Substitutions in a minibinder against ArdR

The target is the antirestriction protein ArdR from Pseudomonas.

Target sequence: MQHSISDLRMIAREWRKKNEEQTGGIVCIWERSAFCWKNELRDPNHERPGVYAVLEDGQVFIAEGGDYSNGAKQWVEVAPAANKNPA

Starting binder: PLNFSDSSERADFLLDAVADLRAGRLSERNRRELVRNGRIYLRDSPGGPGKIRRQVRAAVAAAERQ

Predicted complex (target, then binder):
Amino acid sequence: MQHSISDLRMIAREWRKKNEEQTGGIVCIWERSAFCWKNELRDPNHERPGVYAVLEDGQVFIAEGGDYSNGAKQWVEVAPAANKNPA
Amino acid sequence: PLNFSDSSERADFLLDAVADLRAGRLSERNRRELVRNGRIYLRDSPGGPGKIRRQVRAAVAAAERQ
Repeated sequence: MQHSISDLRMIAREWRKKNEEQTGGIVCIWERSAFCWKNELRDPNHERPGVYAVLEDGQVFIAEGGDYSNGAKQWVEVAPAANKNPA
Repeated sequence: PLNFSDSSERADFLLDAVADLRAGRLSERNRRELVRNGRIYLRDSPGGPGKIRRQVRAAVAAAERQ
């Protein structure tokens, strides 16, 4: 499937290259499509479960819990910042 | 015109506008913005949850008939 961490980071980086005015925050990805941005990691209930959020430093979260109709319940980390090896 | 870079702000505007439309309180300016931003949301936010998408779709259709 298309959810490798390196692919997600690449998709987000390409979105940010086209949207340089939106710094920081998260790029949200659904099925390999970067479709929106938020100024910080928030409002998981505005996204369906399975949406990824990628931060500028490469940290990746997934929207988890809840359901398609009502949105997700929380953001859960699935990868650390890209330029660091977590302990 | 209202332009949103932050997706949570667009969603909040749309949900507030949907409530105002249902209550008969939506201004003419915000009716136009509901239609415009609702179409953007429906085109561009495949990750949005079904309740929001359905509410926005119905409200855009209702607002366009007026």

Every structure and every effect on binding described here is a computed prediction, not a measurement.

The first mutant is p.Gly47Ala, in a binder loop where the glycine makes a backbone hydrogen bond with target Arg48. The resulting binder is predicted to be about as tight as the starting design, which remains the running best. Ala47 keeps the bond and rests against target Trp30 and Phe35, but binder Pro46 leaves Trp30, so gains and losses may cancel.

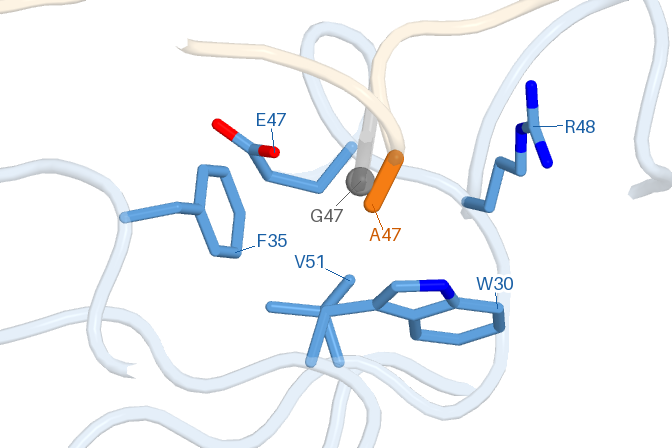
Binder p.Gly47Ala, old residue in gray and new in orange, with target Trp30, Phe35 and Arg48 in blue. Only one of the repeated predictions is pictured each time, with dashes for its possible hydrogen bonds; a bond that most other predictions lack is treated as absent in the text.

Next come p.Ser8Asn and p.Gly50Ala together. Ser8, in the binder's first helix, hydrogen-bonds to target Lys38, Arg42, Asp43 and His46, while Gly50, in the third helix, bonds backbone to backbone with target Tyr68. Predicted affinity worsens sharply. No reliable bound arrangement emerges. Either larger residue could crowd a close polar contact, but their effects cannot be separated.

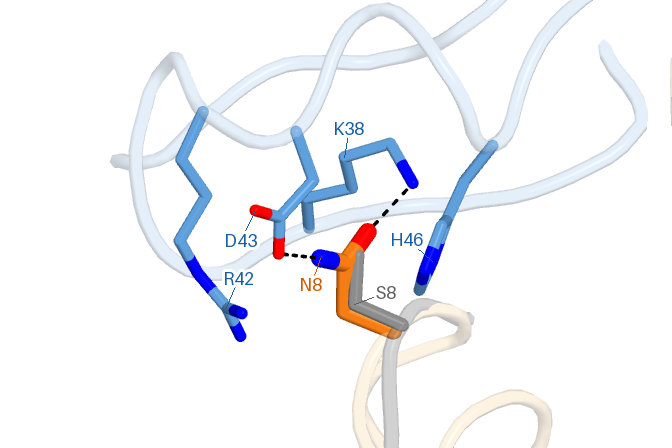
Binder p.Ser8Asn with target Lys38, Arg42, Asp43 and His46.

The substitution p.Asp6His replaces a loop aspartate that lies against target Trp37 and Lys38, bonds to the Asn39 backbone and forms a salt bridge with Arg42. It is expected to weaken binding greatly. The binder can no longer be placed with confidence, plausibly because histidine is bulkier and lacks the negative charge that suits this basic patch.

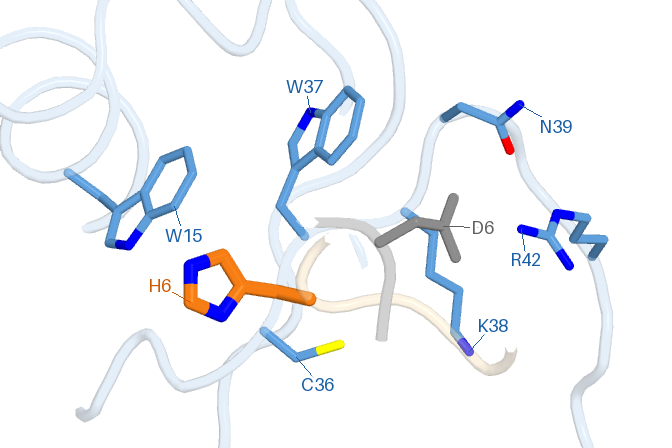
Binder p.Asp6His beside target Trp37, Lys38, Asn39 and Arg42.

Another mutant pairs p.Gly48Asp with p.Arg54Thr. Loop residue Gly48 only grazes target His46, Glu47, Arg48 and Tyr68, and Arg54, in the third helix, hydrogen-bonds to target Ser69. By the model's reckoning, this is a much weaker binder than the running best. Its position on the target is uncertain. Aspartate might strain the loop or repel target Glu47, though the threonine may also contribute.

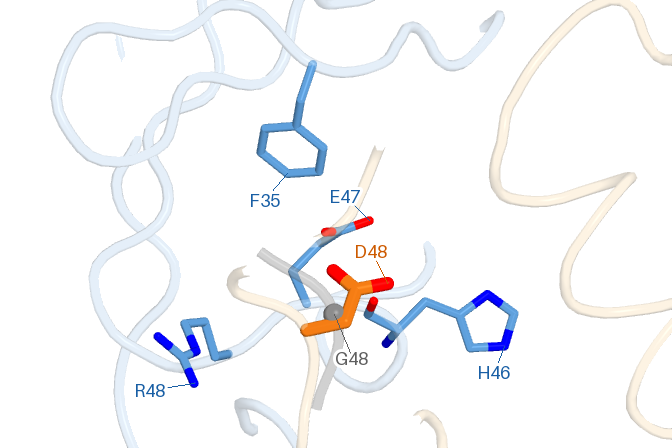
Binder p.Gly48Asp, overlaid on the earlier pose, with target His46, Glu47 and Arg48.

With p.Asp6Phe and p.Ser45Asn, the binder exchanges both the aspartate paired with target Arg42 and a loop serine that just brushes target Phe35. Incorporating them is predicted to reduce affinity steeply. There is no dependable complex to inspect. Putting a large nonpolar ring in place of a salt-bridging group is a plausible cause, but neither change is tested alone.

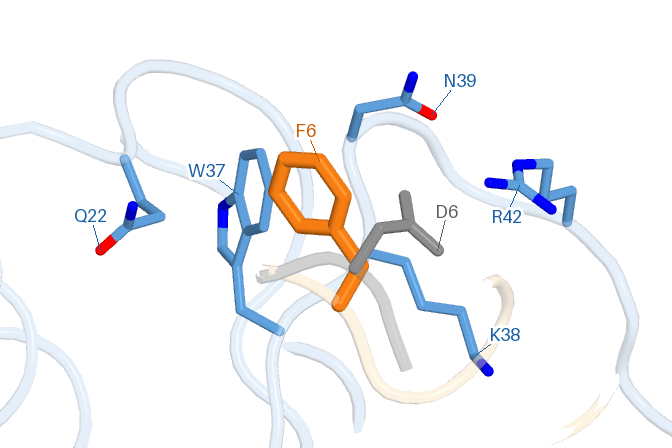
Binder p.Asp6Phe, overlaid on the earlier pose, with target Trp37, Lys38 and Arg42.

The following mutant combines p.Gly47Ala and p.Arg54Lys, at positions that hydrogen-bond to target Arg48 and Ser69 respectively. The result is modelled as about as tight as the running best and is not kept. Ala47 again meets target Trp30 and Phe35, while Lys54 finds no lasting partner. This suggests that the bond from binder Arg54 is dispensable.

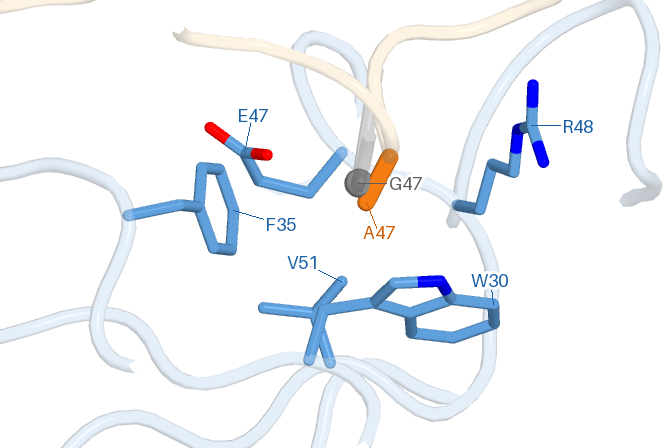
Binder p.Gly47Ala near target Trp30, Phe35 and Arg48.

The pair p.Asp6Pro and p.Gly48Asn alters two binder loops, one at the salt bridge to target Arg42 and the other where glycine skims target His46 through Arg48. Computed affinity falls a long way. The mutant has no well-defined placement. Proline removes the charge and restricts the backbone, and asparagine may fit poorly where glycine sat, so either could be responsible.

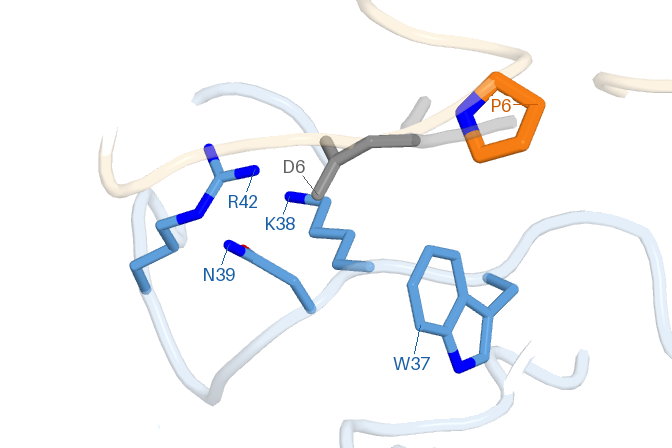
Binder p.Asp6Pro with target Trp37, Lys38, Asn39 and Arg42.

In p.Asp6Asn with p.Gly47Lys, the aspartate facing target Arg42 becomes a neutral amide, and the glycine bonded to target Arg48 gains a long, positive side chain. The pair is expected to weaken binding severely. No trustworthy contacts can be read. Both changes make the binder more positive near target arginines, which may explain the loss.

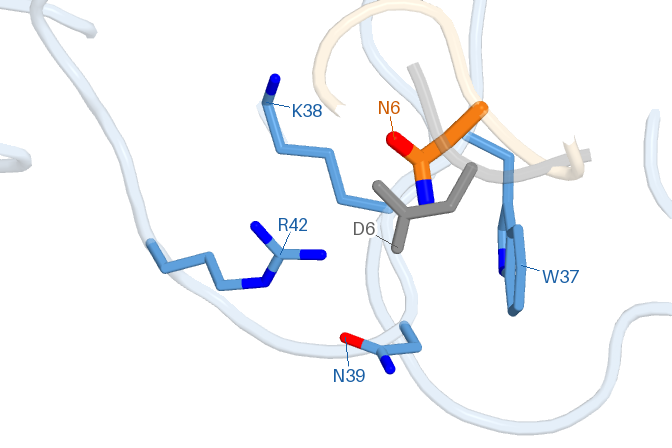
Binder p.Asp6Asn, overlaid on the earlier pose, with target Lys38, Asn39 and Arg42.

The single substitution p.Ser45His changes the loop serine that scarcely reaches target Phe35. The model rates this mutant a stronger binder, and it becomes the running best. His45 lies against target Phe35 and Cys36 and hydrogen-bonds to Glu47, although binder Ser8 loses its bond to target Arg42. The imidazole probably suits this spot because it offers both a flat packing surface and a polar nitrogen.

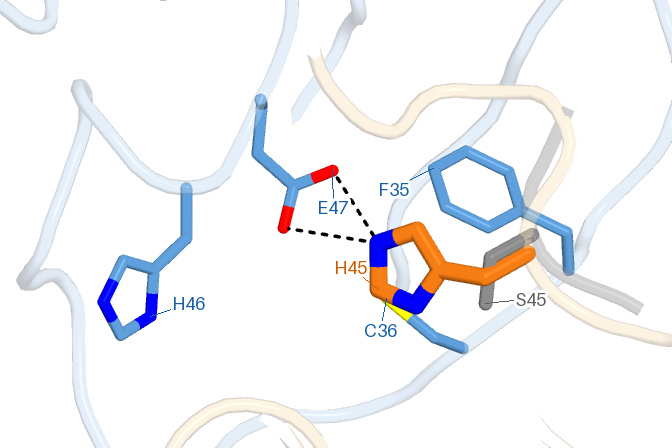
Binder p.Ser45His with target Phe35, Cys36, His46 and Glu47.

On that background, p.Ser7Thr adds a methyl group in the first helix. Ser7 touches target Cys36, bonds to the Trp37 backbone through both its own backbone and its hydroxyl, and also bonds to Lys38. Incorporating threonine is predicted to cut affinity drastically. The binder has no convincing pose. Since the hydroxyl is retained, the likely problem is a branched side chain in a snug site.

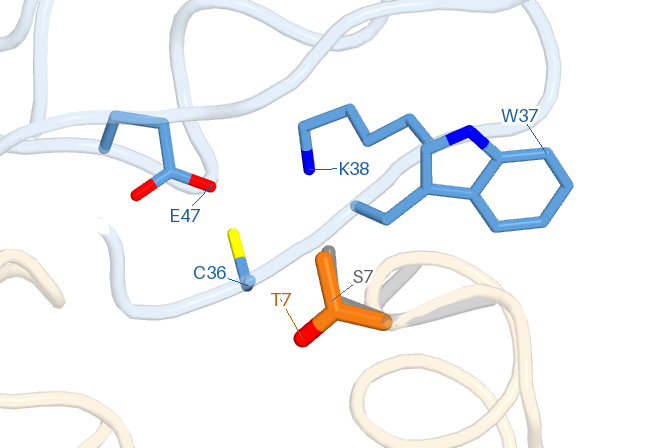
Binder p.Ser7Thr beside target Cys36, Trp37 and Lys38.

The next mutant carries p.His45Trp and p.Pro49Asp. His45 contacts target Phe35, Cys36 and Glu47, while Pro49, in the same loop, nestles among target His46, Glu47, Asn70 and Gly71. The resulting binder is predicted to be far looser than the running best. How it would sit is unclear. Tryptophan may be too large, and aspartate gives up the proline ring while bringing negative charge near target Glu47.

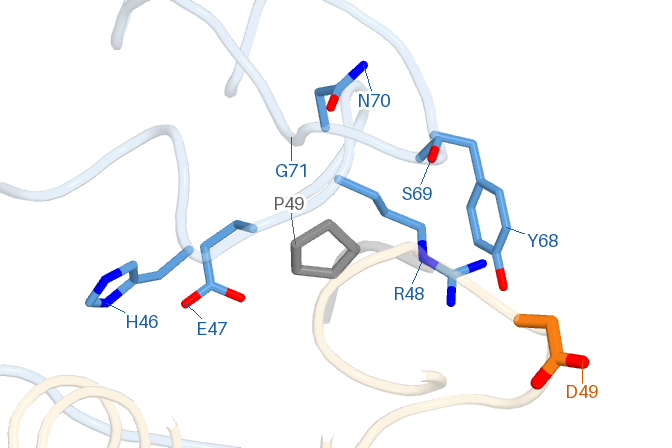
Binder p.Pro49Asp, overlaid on the earlier pose, with target His46, Glu47, Asn70 and Gly71.

Then p.Ala11Leu is combined with p.Gly47Ala. Ala11, in the first helix, touches target His46, and Gly47 has its backbone bond to target Arg48. Predicted affinity improves greatly, and both substitutions join His45 in the running best. Leu11 stays against target His46, and Ala47 keeps its bond while adding contact with target Trp30 and Phe35. Binder Lys51 settles against target Ser69 and Asn70, whereas binder Ile52 and Arg54 let go of target His46 and Ser69 respectively. Leucine may cover the histidine ring more fully. Ala47 made little difference earlier, but Leu11 is never tested alone, so the credit belongs to the pair.

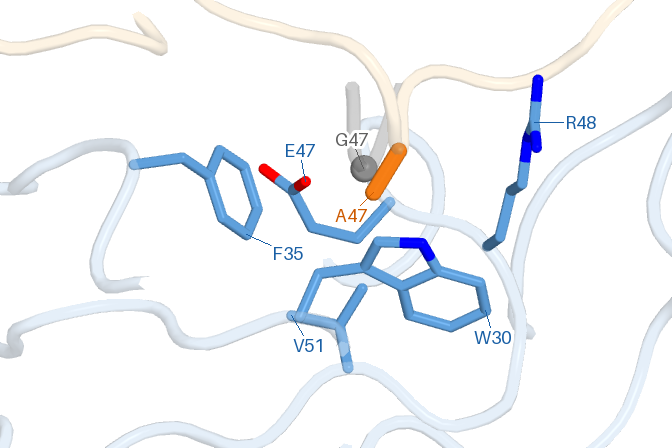
Binder p.Gly47Ala with target Trp30, Phe35, Arg48 and Val51.

The mutant with p.Asp6Glu and p.Ile52Asn lengthens the acid paired with target Arg42 and replaces a third-helix isoleucine in marginal contact with target Asn45. It is expected to bind much more weakly. Glu6 retains the salt bridge, but binder Ser5 loses contact with target Trp37, and binder His45 its bond to target Glu47. The longer acid may shift the binder, or asparagine may disturb the packing of its helix.

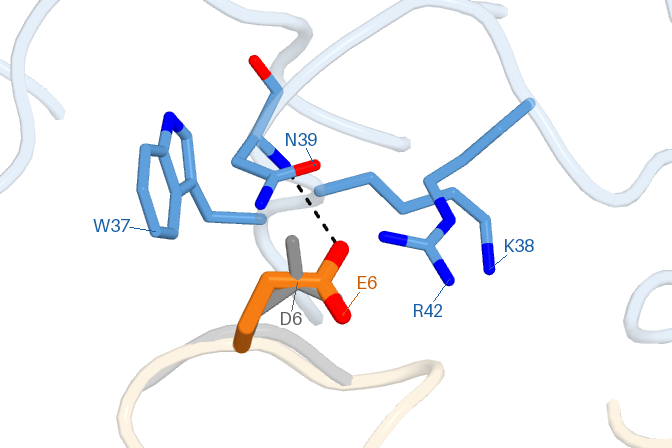
Binder p.Asp6Glu with target Trp37, Lys38, Asn39 and Arg42.

Both p.Asp44Glu and p.Lys51Arg preserve charge. Asp44, in the second helix, lightly touches target Phe35, and Lys51, in the third, contacts and hydrogen-bonds to target Ser69 and Asn70. By the model's estimate, the mutant binds about as well as the running best, which stays unchanged. Glu44 remains peripheral, and Arg51 keeps both hydrogen bonds, which probably explains the tolerance.

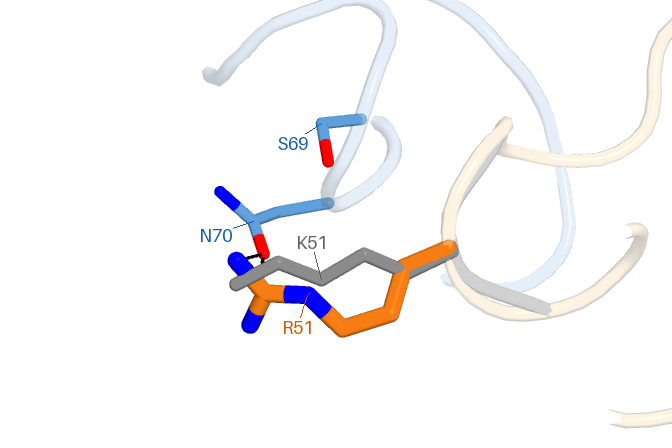
Binder p.Lys51Arg beside target Ser69 and Asn70.

The substitution p.Ser5Arg replaces a small loop residue lying against target Gln22 and Trp37. Introducing it is predicted to reduce affinity substantially. Arg5 instead touches target Asn39 and comes close to Arg42, while binder Ser7, Ser8 and His45 each lose a hydrogen bond. Repulsion between the arginines, along with the added bulk, may unsettle the polar network.

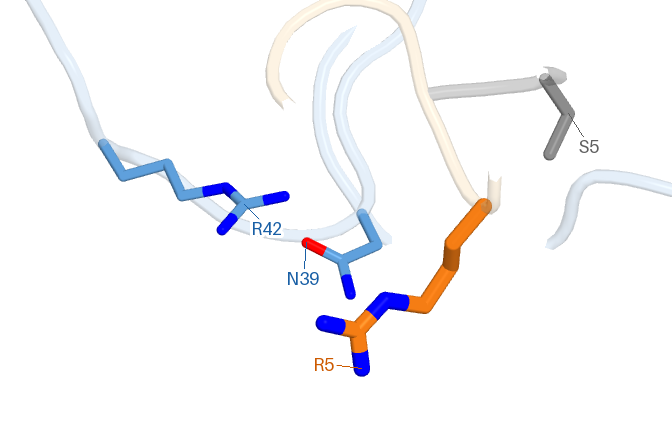
Binder p.Ser5Arg, with the earlier binder overlaid on the new pose, near target Asn39 and Arg42.

In p.Asn37Glu, the change falls on a second-helix residue with no consistent target contact. The resulting binder is modelled as far looser than the running best. Glu37 makes no stable contact either, yet binder Ser5 leaves target Gln22 and Trp37, and binder His45 loses its bond to target Glu47. The contacts do not explain how this distant effect arises.

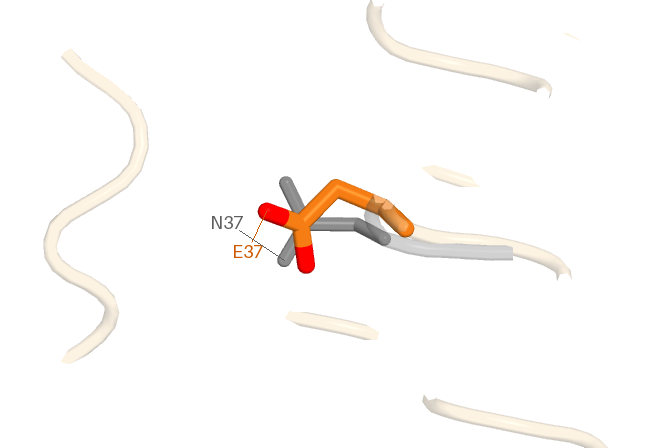
Binder p.Asn37Glu, with no target residue near enough to show.

The best design overall carries p.Ala11Leu, p.Ser45His and p.Gly47Ala, and is predicted to bind far better than the start, with a confidently modelled interface.

Final binder: PLNFSDSSERLDFLLDAVADLRAGRLSERNRRELVRNGRIYLRDHPAGPGKIRRQVRAAVAAAERQ

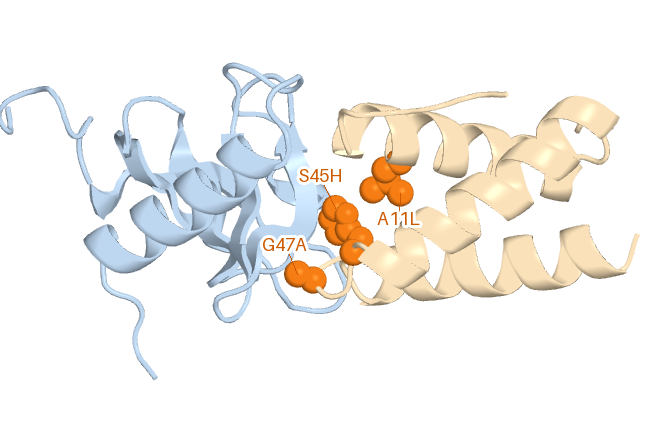
The final complex, with the target pale blue, the binder pale orange and the substituted side chains as orange spheres.

The predictions favor a binder that holds ArdR with two segments. In the first, binder Ser5, Asp6, Ser7 and Ser8 supply small polar side chains to the target's Cys36 to Lys38 strand and nearby residues, with the aspartate pairing with target Arg42. Arginine at 5, histidine at 6 and threonine at 7 are each strongly disfavored, and every mutant lacking Asp6 fares much worse, though most carry a second change.

In the second segment, the predictions favor histidine at binder position 45, reaching target Phe35 and Glu47. They also favor a small nonpolar Ala47 against target Trp30 and Phe35 when it is paired with a larger hydrophobic Leu11 over target His46. Binder Gly48, Pro49 and Gly50 seem best retained, on the evidence of double mutants only, and position 51 accepts lysine or arginine beside target Ser69 and Asn70. The modelled results argue against added bulk at close hydrogen bonds, against new charges beside like charges on the target, and against assuming that a position outside the interface, such as binder Asn37, is free to change.